The target, a HicB family protein from Actinomycetes: MSMNTSVIVNHYSYRVQWSAEDGEYVGTCAELPGLSWLDESPAKTLNGIQKVAGEAVADMEANGGKIPEPYGPLFV

The starting design, an antibody Fv: VH: QVQLVQSGAEVKKPGASVKVSCKASGYISKFDQIHWVRQAPGQGLEWMGYINPYNGRTKYNEKFRGKATMTSDTSASTAYMELSSLRSDDTAVYYCARTQVDNLAMDYWGQGTTVTVSS VL: DIVMTQSPSTLSASVGDRVTITCKASQDISDYLAWYQQKPGKAPKLLISDADSLESGVPSRFSGSGSGTEFTLTISSLQPDDFATYFCQQYDGLPFTFGQGTKLEIK

Co-folded model of the target and the binder:
């Protein structure tokens, strides 16, 4: 993952929510809606979803895919 | 290019189980999901759930919880869906379909597997 | 569950016609809507994602529009290959749900 790509992923919109269905916290990323990460605490969940987002973008980059742009403050 | 090839048609009696396979060929990212969609005869499409075939994570439509069990075999690039306690109203075509991590529209579909449940 | 309602259920049209199919969502789904084409005995085929993004390889006579709760699929000049059943599908919330379908028949 390039340095510019690492910065882009750090600017993505992340959410951590309690999932009663899964009995854990679920982390999601607005720019990568197919990703989720479950963990026992909000902090671990945030770390996990950010890590897997970086891995997903690195995989997309390695296979010639277009990297999603961060939604930023205009995402309301 | 991605292709999804499903197992062949099945005829079952009420009370039996069936396991449908969906084998991906071509590039499938470890972040992609395989969805299952059913279509009863002459009916529309109904989303059943998805699985990420690389980590086994699933989500089910509540209507099918307990009826459907989705699994995967990463080494074979294959997703499975098992239907238990079959009834005649489970007769349908069952499709698998892929979504990418950044777009949840289903861009590639298997050819469908017809499951017929009759006495 | 988010209910997707298509209209009309059946549409009769001639080659060369401009046709429009409407899909209404029971709540705001932003632009998280896809359109599929299905021919008898075949799997659905993705035409449009994110309400208006045409999939690669799909003819430019197909277009989508809308956001929020109302969406349309338009075929600008109907071709013989376009007679099929069309479905909308939302992916804003789980469970994902499809409209009931619109059968486009030759007049």
């Amino acid at each position: 993952m390039s340095m510019n790509t690492s910065v882009i992923v750090n600017h993505y919109s992340y959410r951590v929510q309690w999932s009663a269905e899964d009995g854990e916290y679920v982390g999601t990323c607005a720019e990568l809606p197919g990703l989720s990460w479950l963990d026992e605490s909000p902090a671990k969940t945030l770390n996990g979803i950010q890590k897997v987002a970086g891995e997903a973008v690195a995989d997309m980059e390695a296979n010639g895919g277009k990297i999603p742009e961060p939604y930023g403050p205009l995402f309301v | 290019q991605v292709q999804l090839v499903q197992s062949g048609a099945e005829v079952k009696k009420p009370g039996a189980s069936v396991k449908v396979s969906c084998k991906a060929s071509g590039y499938i990212s470890k972040f992609d999901q395989i969805h299952w969609v059913r279509q009863a005869p002459g009916q529309g499409l109904e989303w059943m759930g998805y699985i990420n075939p690389y980590n086994g994570r699933t989500k089910y439509n509540e209507k099918f919880r307990g009826k459907a069990t989705m699994t995967s075999d990463t080494s074979a690039s294959t997703a499975y869906m098992e239907l238990s306690s079959l009834r005649s109203d489970d007769t349908a075509v069952y499709y698998c379909a892929r979504t990418q991590v950044d777009n949840l529209a289903m861009d590639y579909w298997g050819q469908g597997t017809t499951v017929t449940v009759s006495s | 569950d988010i209910v997707m309602t298509q209209s009309p259920s059946t549409l009769s049209a001639s080659v060369g016609d401009r046709v429009t199919i409407t899909c209404k969502a029971s709540q705001d789904i932003s632009d998280y809507l896809a359109w599929y084409q299905q021919k008898p005995g075949k799997a659905p085929k993705l035409l449009i994602s994110d309400a208006d993004s045409l999939e690669s390889g799909v003819p430019s006579r197909f277009s989508g529009s809308g956001s929020g709760t109302e969406f349309t699929l338009t075929i600008s000049s109907l071709q013989p290959d376009d007679f099929a059943t069309y479905f909308c599908q939302q992916y804003d919330g789980l469970p994902f749900t499809f409209g009931q379908g619109t059968k486009l028949e030759i007049k």

The site centered on target P33, G34, L35 and S36, where a loop ran into a strand and offered backbone groups for hydrogen bonding. A target helix supplied nonpolar surface at V52, A56 and M60, and a target loop carried the acidic E21 and D22. At the start, heavy F31 lay against the helix, heavy V101 met target G34, and heavy R57, K59 and R65 formed salt bridges with the acidic loop.

Residues are numbered sequentially along each chain, and antibody residues are marked heavy or light. Every structure here was computed, and every statement about binding is a prediction rather than a measurement.

The first candidate carried heavy Q33->K, at a CDR-H1 glutamine that hydrogen bonded to the backbone of target G34. The result was a predicted loss against the starting design. Lysine kept that bond, but heavy R57 lost its contacts with target S36 and L38, perhaps because the added positive charge displaced the arginine.

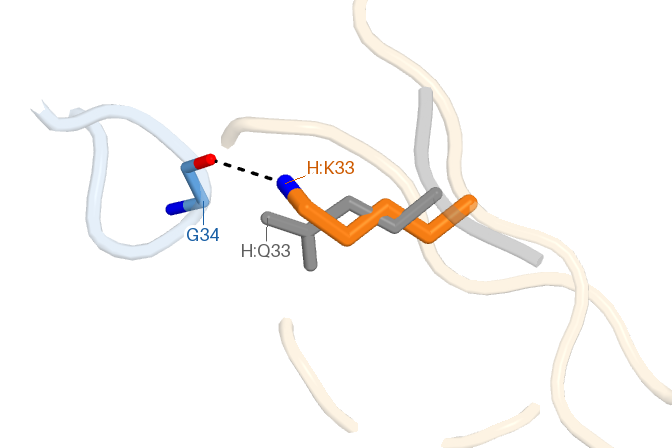
Heavy Q33->K beside target G34, with the old side chain in gray, the new one in orange and the target in blue. Each close-up shows one of several predicted models, with close polar atoms joined by dashes; the text counts only contacts that most of the models share.

Heavy N52->E changed a CDR-H2 residue that had no stable contact with the target. By the model, this candidate was more likely to bind, and it became the best design so far. The glutamate hydrogen bonded to target S36, while heavy Q33, Y54 and R57 gained packing against target G34, V52 and S36, respectively. A longer side chain able to accept hydrogen bonds probably reached the serine and helped seat its neighbors.

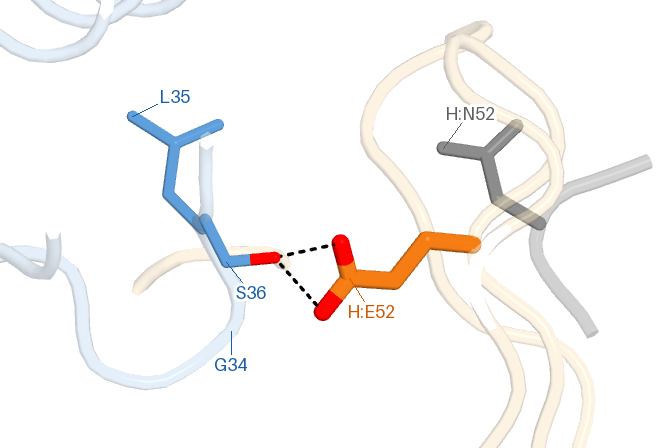
Heavy N52->E with target G34, L35 and S36.

Heavy Y54->R, Q100->K and D102->E were then added together. In CDR-H2, heavy Y54 had touched target L35 and V52 and bonded to the backbone of target S36; in CDR-H3, heavy Q100 had no lasting contact and heavy D102 rested on target M60. The combination gave a predicted gain and became the best design so far. Heavy R54 kept the contacts with target S36 and V52, and heavy E102 reached target P68 as well as M60. New hydrogen bonds joined heavy E52 and N55 to target S36, and light Y32 to target Y71. The richer network may explain the gain, though no single mutation can be credited.

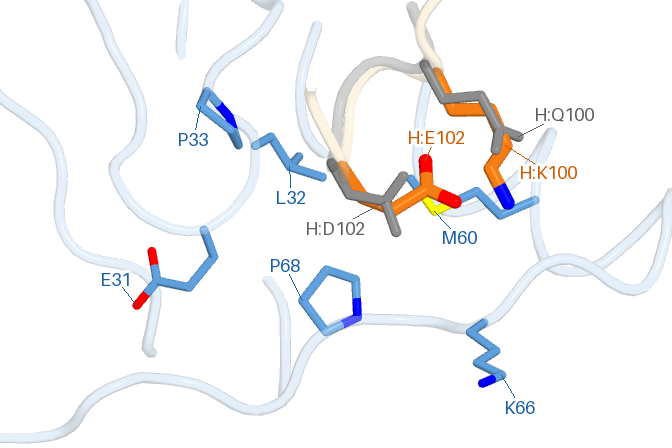
Heavy D102->E and Q100->K, with target residues including P33, M60 and P68.

Heavy L104->P replaced a CDR-H3 leucine lying against target P33. The model made this candidate less likely to bind than the best design so far. Proline still touched target P33, but the bond from light Y32 to target Y71 disappeared. Its ring may have constrained the loop unfavorably.

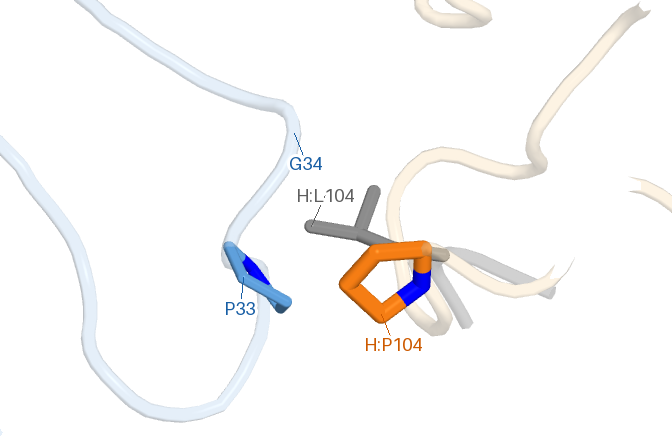
Heavy L104->P beside target P33 and G34.

Another candidate combined heavy N55->M, V101->Y and E102->L. Heavy N55, in CDR-H2, had hydrogen bonded to target S36. Heavy V101 had nestled against target L32, G34 and L35, sharing a backbone hydrogen bond with G34, and heavy E102 had touched target M60 and P68. A large predicted loss followed. Methionine lay against target W37 and L38 without bonding to S36. Tyrosine kept the backbone bond but reached toward target A56, D59 and M60, leucine preserved the glutamate's packing, and light Y32 lost its bond to target Y71. Lost hydrogen bonds and excess bulk at heavy 101 were both plausible causes.

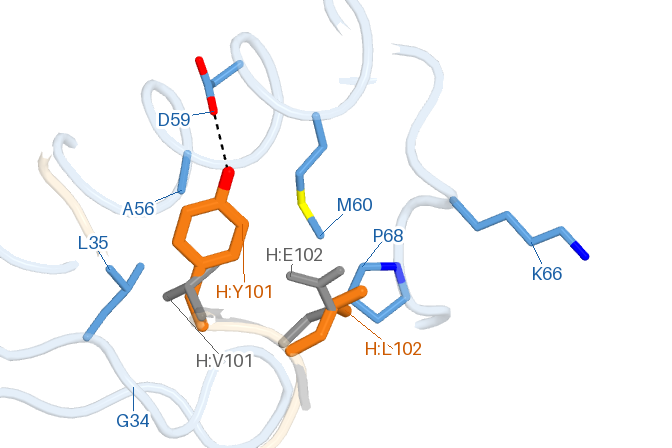
Heavy V101->Y and E102->L, with target residues including G34, L35, D59, M60 and P68.

Heavy E52->T and E102->D were tried with light L94->T. Heavy E52 had bonded to the side chain and backbone of target S36, heavy E102 had met target M60 and P68, and light L94, in CDR-L3, had no regular target partner. Together they produced a predicted loss. Neither threonine held a contact, and aspartate reached only target M60. Heavy N55 also let go of target S36, and heavy R54 of target V52. Threonine was probably too short to support the CDR-H2 network, although its effect was not isolated.

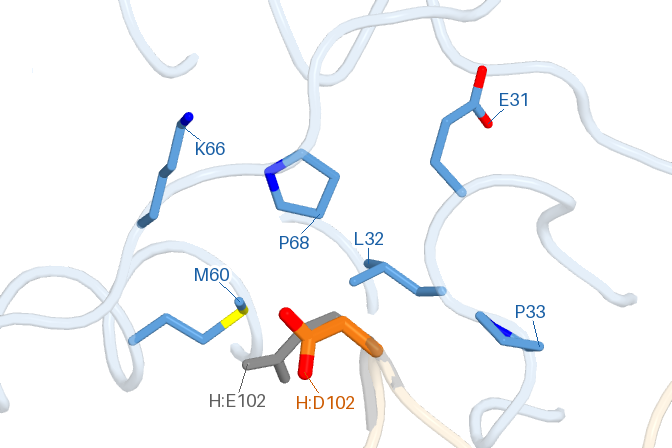
Heavy E102->D, with target residues including M60, K66 and P68.

Heavy M106->F altered a CDR-H3 residue with no persistent target contact. Binding became less likely, by the model. Phenylalanine made no stable contact either, so the interface contacts did not explain the loss.

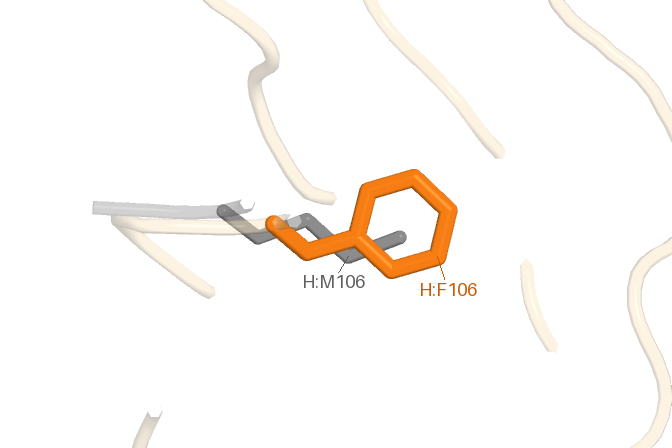
Close-up of heavy M106->F.

Heavy R57->N removed a CDR-H2 arginine that formed a salt bridge with target D22 and lay along target S36 and L38. The predicted loss was large. Asparagine retained none of these contacts, heavy E52 lost its bonds to target S36, and heavy Q33 no longer packed against target G34. Arginine's charge and length apparently served both to engage the acidic loop and to steady its neighbors.

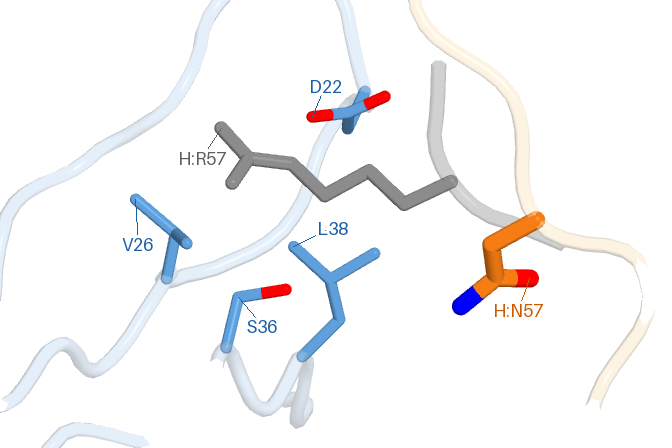
Heavy R57->N with target D22, V26, S36 and L38.

Heavy E102->H exchanged the glutamate resting on target M60 and P68. The prediction was essentially unchanged, and the glutamate stayed. Histidine touched only target M60, suggesting that neither the negative charge nor the contact with target P68 was essential.

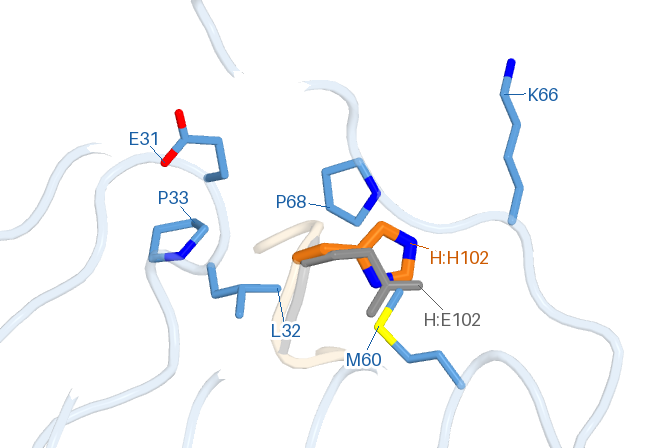
Heavy E102->H, with target residues including M60, K66 and P68.

Heavy V101->F enlarged the residue that sat against target L32, G34 and L35. This candidate was less likely to bind, by the model. Phenylalanine kept those contacts and the backbone bond and added target A56 and M60, while heavy E102 lost target P68. The ring may have crowded a space suited to valine, as tyrosine may have done earlier. Touching more of the target did not ensure a better fit.

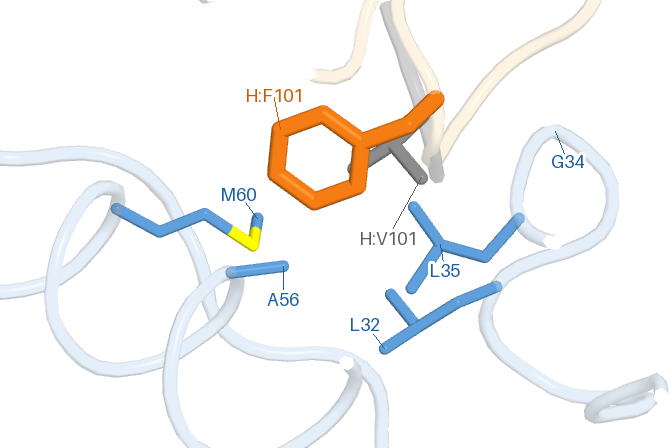
Heavy V101->F with target L32, G34, L35, A56 and M60.

Heavy Q33->Y replaced the glutamine that now both bonded to and packed against target G34. It brought a large predicted loss. Tyrosine preserved these local contacts, but heavy E52 and R54 lost their hydrogen bonds to target S36. Like lysine at this position, it seemed to do its harm by disturbing CDR-H2.

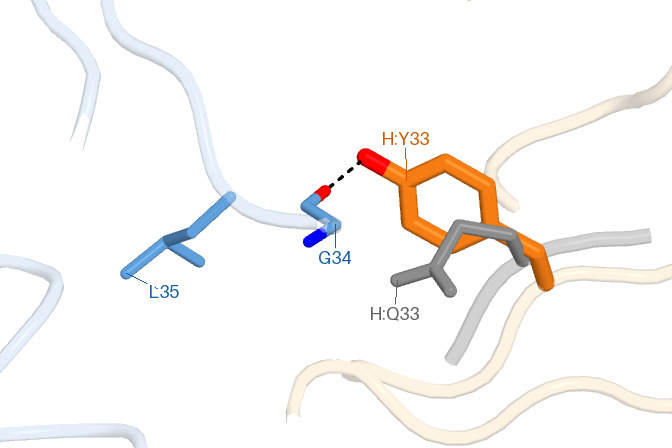
Heavy Q33->Y beside target G34 and L35.

Heavy L104->W put a large aromatic group in place of the leucine on target P33. Predicted binding stayed about level, and the mutation was not kept. Tryptophan covered target P33 and G34, while light Y32 lost its bond to target Y71. Proline had cost the same bond, so that alone probably did not explain its poorer result.

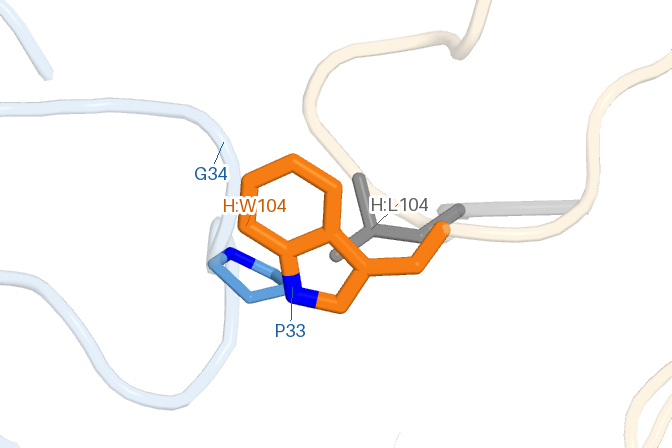
Heavy L104->W beside target P33 and G34.

Heavy E102->Y again changed the glutamate facing target M60 and P68. The model showed no clear difference, leaving the best design so far in place. Tyrosine kept both contacts and added target K66, while heavy E52 and V101 gained packing against target S36 and M60, respectively. The position appeared to tolerate varied side chains without rewarding extra contact.

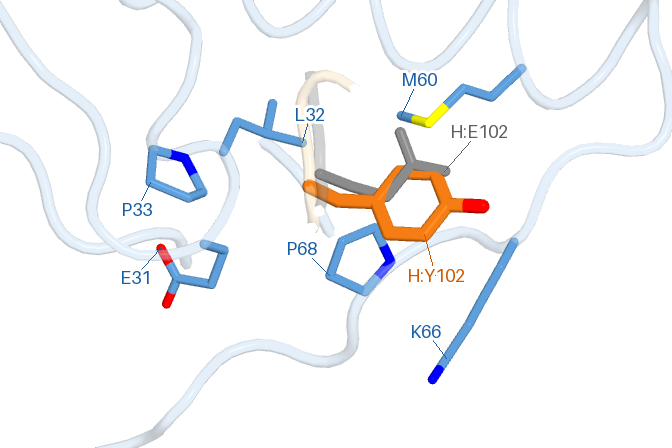
Heavy E102->Y, with target residues including M60, K66 and P68.

Heavy Y27->V, F31->K and E52->S came as one candidate. In CDR-H1, heavy Y27 had hydrogen bonded to target D59 and N63, and heavy F31 had lain across target L35, V52, E55, A56 and D59. Heavy E52 had held target S36. The outcome was a large predicted loss, and the model could not place the antibody reliably on the target. Stripping contacts from the helix and strand at once probably left too little to anchor it, but the individual effects could not be separated.

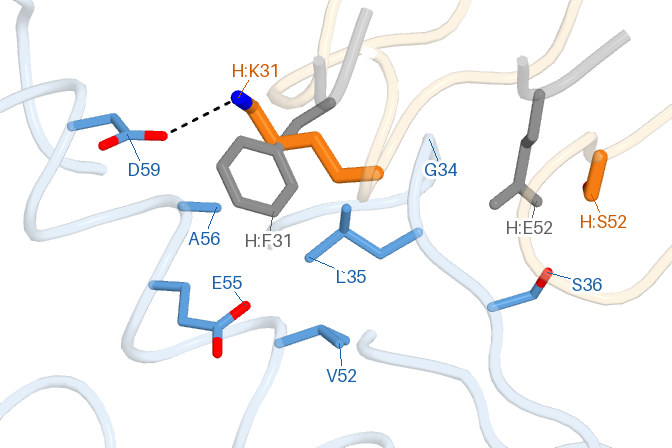
Heavy F31->K and E52->S, with target residues including L35, S36, V52 and D59.

Heavy E52->M substituted a nonpolar side chain of similar length for the glutamate bonded to target S36. By the model, this candidate was far less likely to bind. Methionine only grazed target G34 and S36, heavy R54 lost target S36 and V52, and heavy Q33 lost its packing against target G34. Considered alongside the shorter asparagine, threonine and serine, this suggested that the position needed both reach and hydrogen bonding ability.

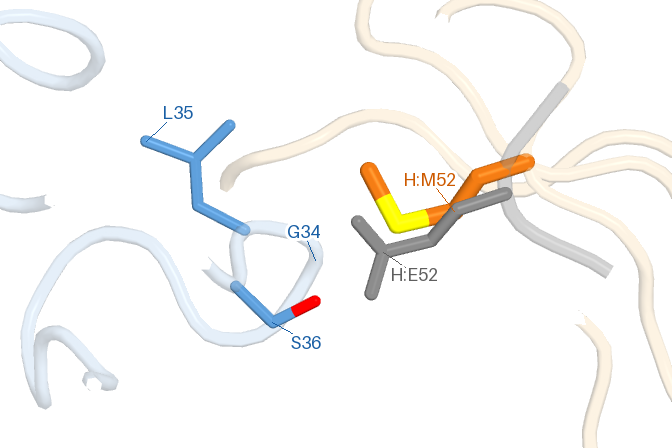
Heavy E52->M with target G34, L35 and S36.

Heavy T58->P changed a CDR-H2 residue that only brushed target E21. A predicted loss resulted. Proline made no lasting contact, heavy E52 lost its bonds to target S36, and heavy Q33 stopped packing against target G34. Because proline restricts the backbone and lacks an amide hydrogen, it may have distorted the segment supporting these residues.

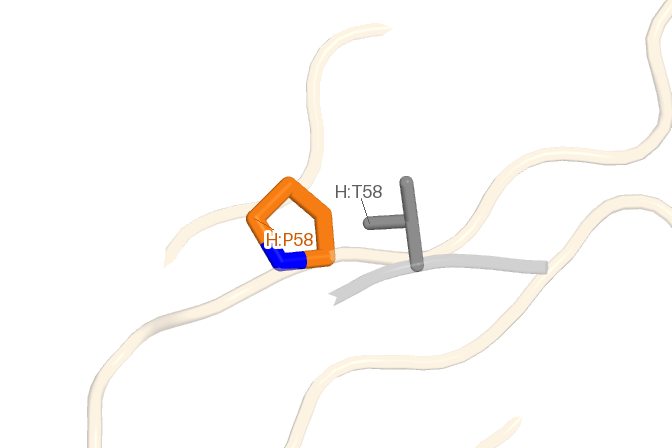
Close-up of heavy T58->P.

Heavy P53->L replaced a CDR-H2 proline that had no stable contact with the target. The candidate was more likely to bind, by the model, and became the best design so far. Leucine did not engage the target either, and heavy F31 lost its contact with target V52, so the contacts did not account for the gain. Freeing the backbone between heavy E52 and R54 was one possible reason.

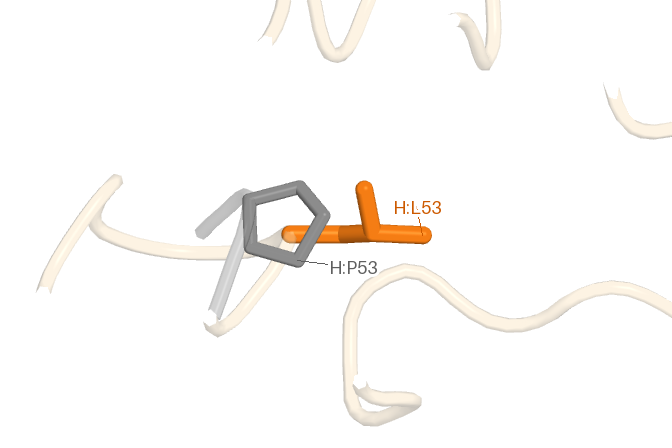
Close-up of heavy P53->L.

That candidate was the best design overall: VH: QVQLVQSGAEVKKPGASVKVSCKASGYISKFDQIHWVRQAPGQGLEWMGYIELRNGRTKYNEKFRGKATMTSDTSASTAYMELSSLRSDDTAVYYCARTKVENLAMDYWGQGTTVTVSS VL: DIVMTQSPSTLSASVGDRVTITCKASQDISDYLAWYQQKPGKAPKLLISDADSLESGVPSRFSGSGSGTEFTLTISSLQPDDFATYFCQQYDGLPFTFGQGTKLEIK

It carried heavy N52->E, P53->L, Y54->R, Q100->K and D102->E, with the light chain unchanged. It showed a large predicted gain over the starting design, and its interface was modelled with confidence.

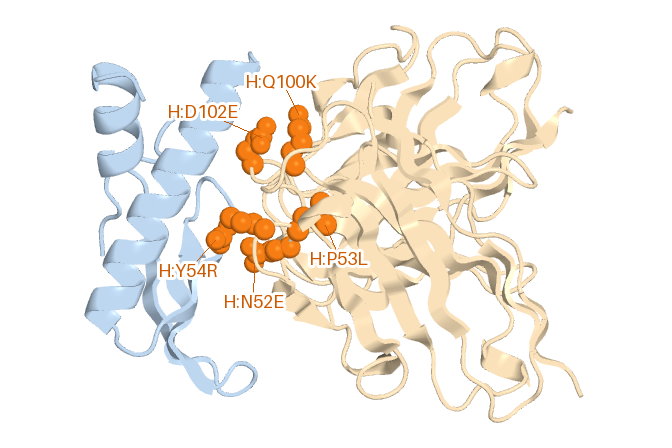
The final complex, with the target in pale blue, the antibody in pale orange and the side chains that differ from the start as orange spheres.

Against this target, the predictions favored a hydrogen bond network around target S36, built from glutamate at heavy 52 together with heavy R54 and N55. They favored a long, positive arginine at heavy 57 to reach target D22, glutamine at heavy 33 beside target G34, and a compact valine at heavy 101. Heavy F31 supplied an aromatic face for the target helix, and heavy K59 and R65 paired with target E21, though none of these three was changed alone. Heavy 102 accepted glutamate, histidine or tyrosine against target M60, heavy 104 accepted leucine or tryptophan against target P33, and heavy 53 did better with leucine than with proline.

The predictions argued against short or nonpolar side chains at heavy 52, a short neutral one at heavy 57, lysine or tyrosine at heavy 33, aromatic rings at heavy 101 or 106, and proline at heavy 58 or 104. Preserving the network at target S36 appeared to matter more than adding contact elsewhere.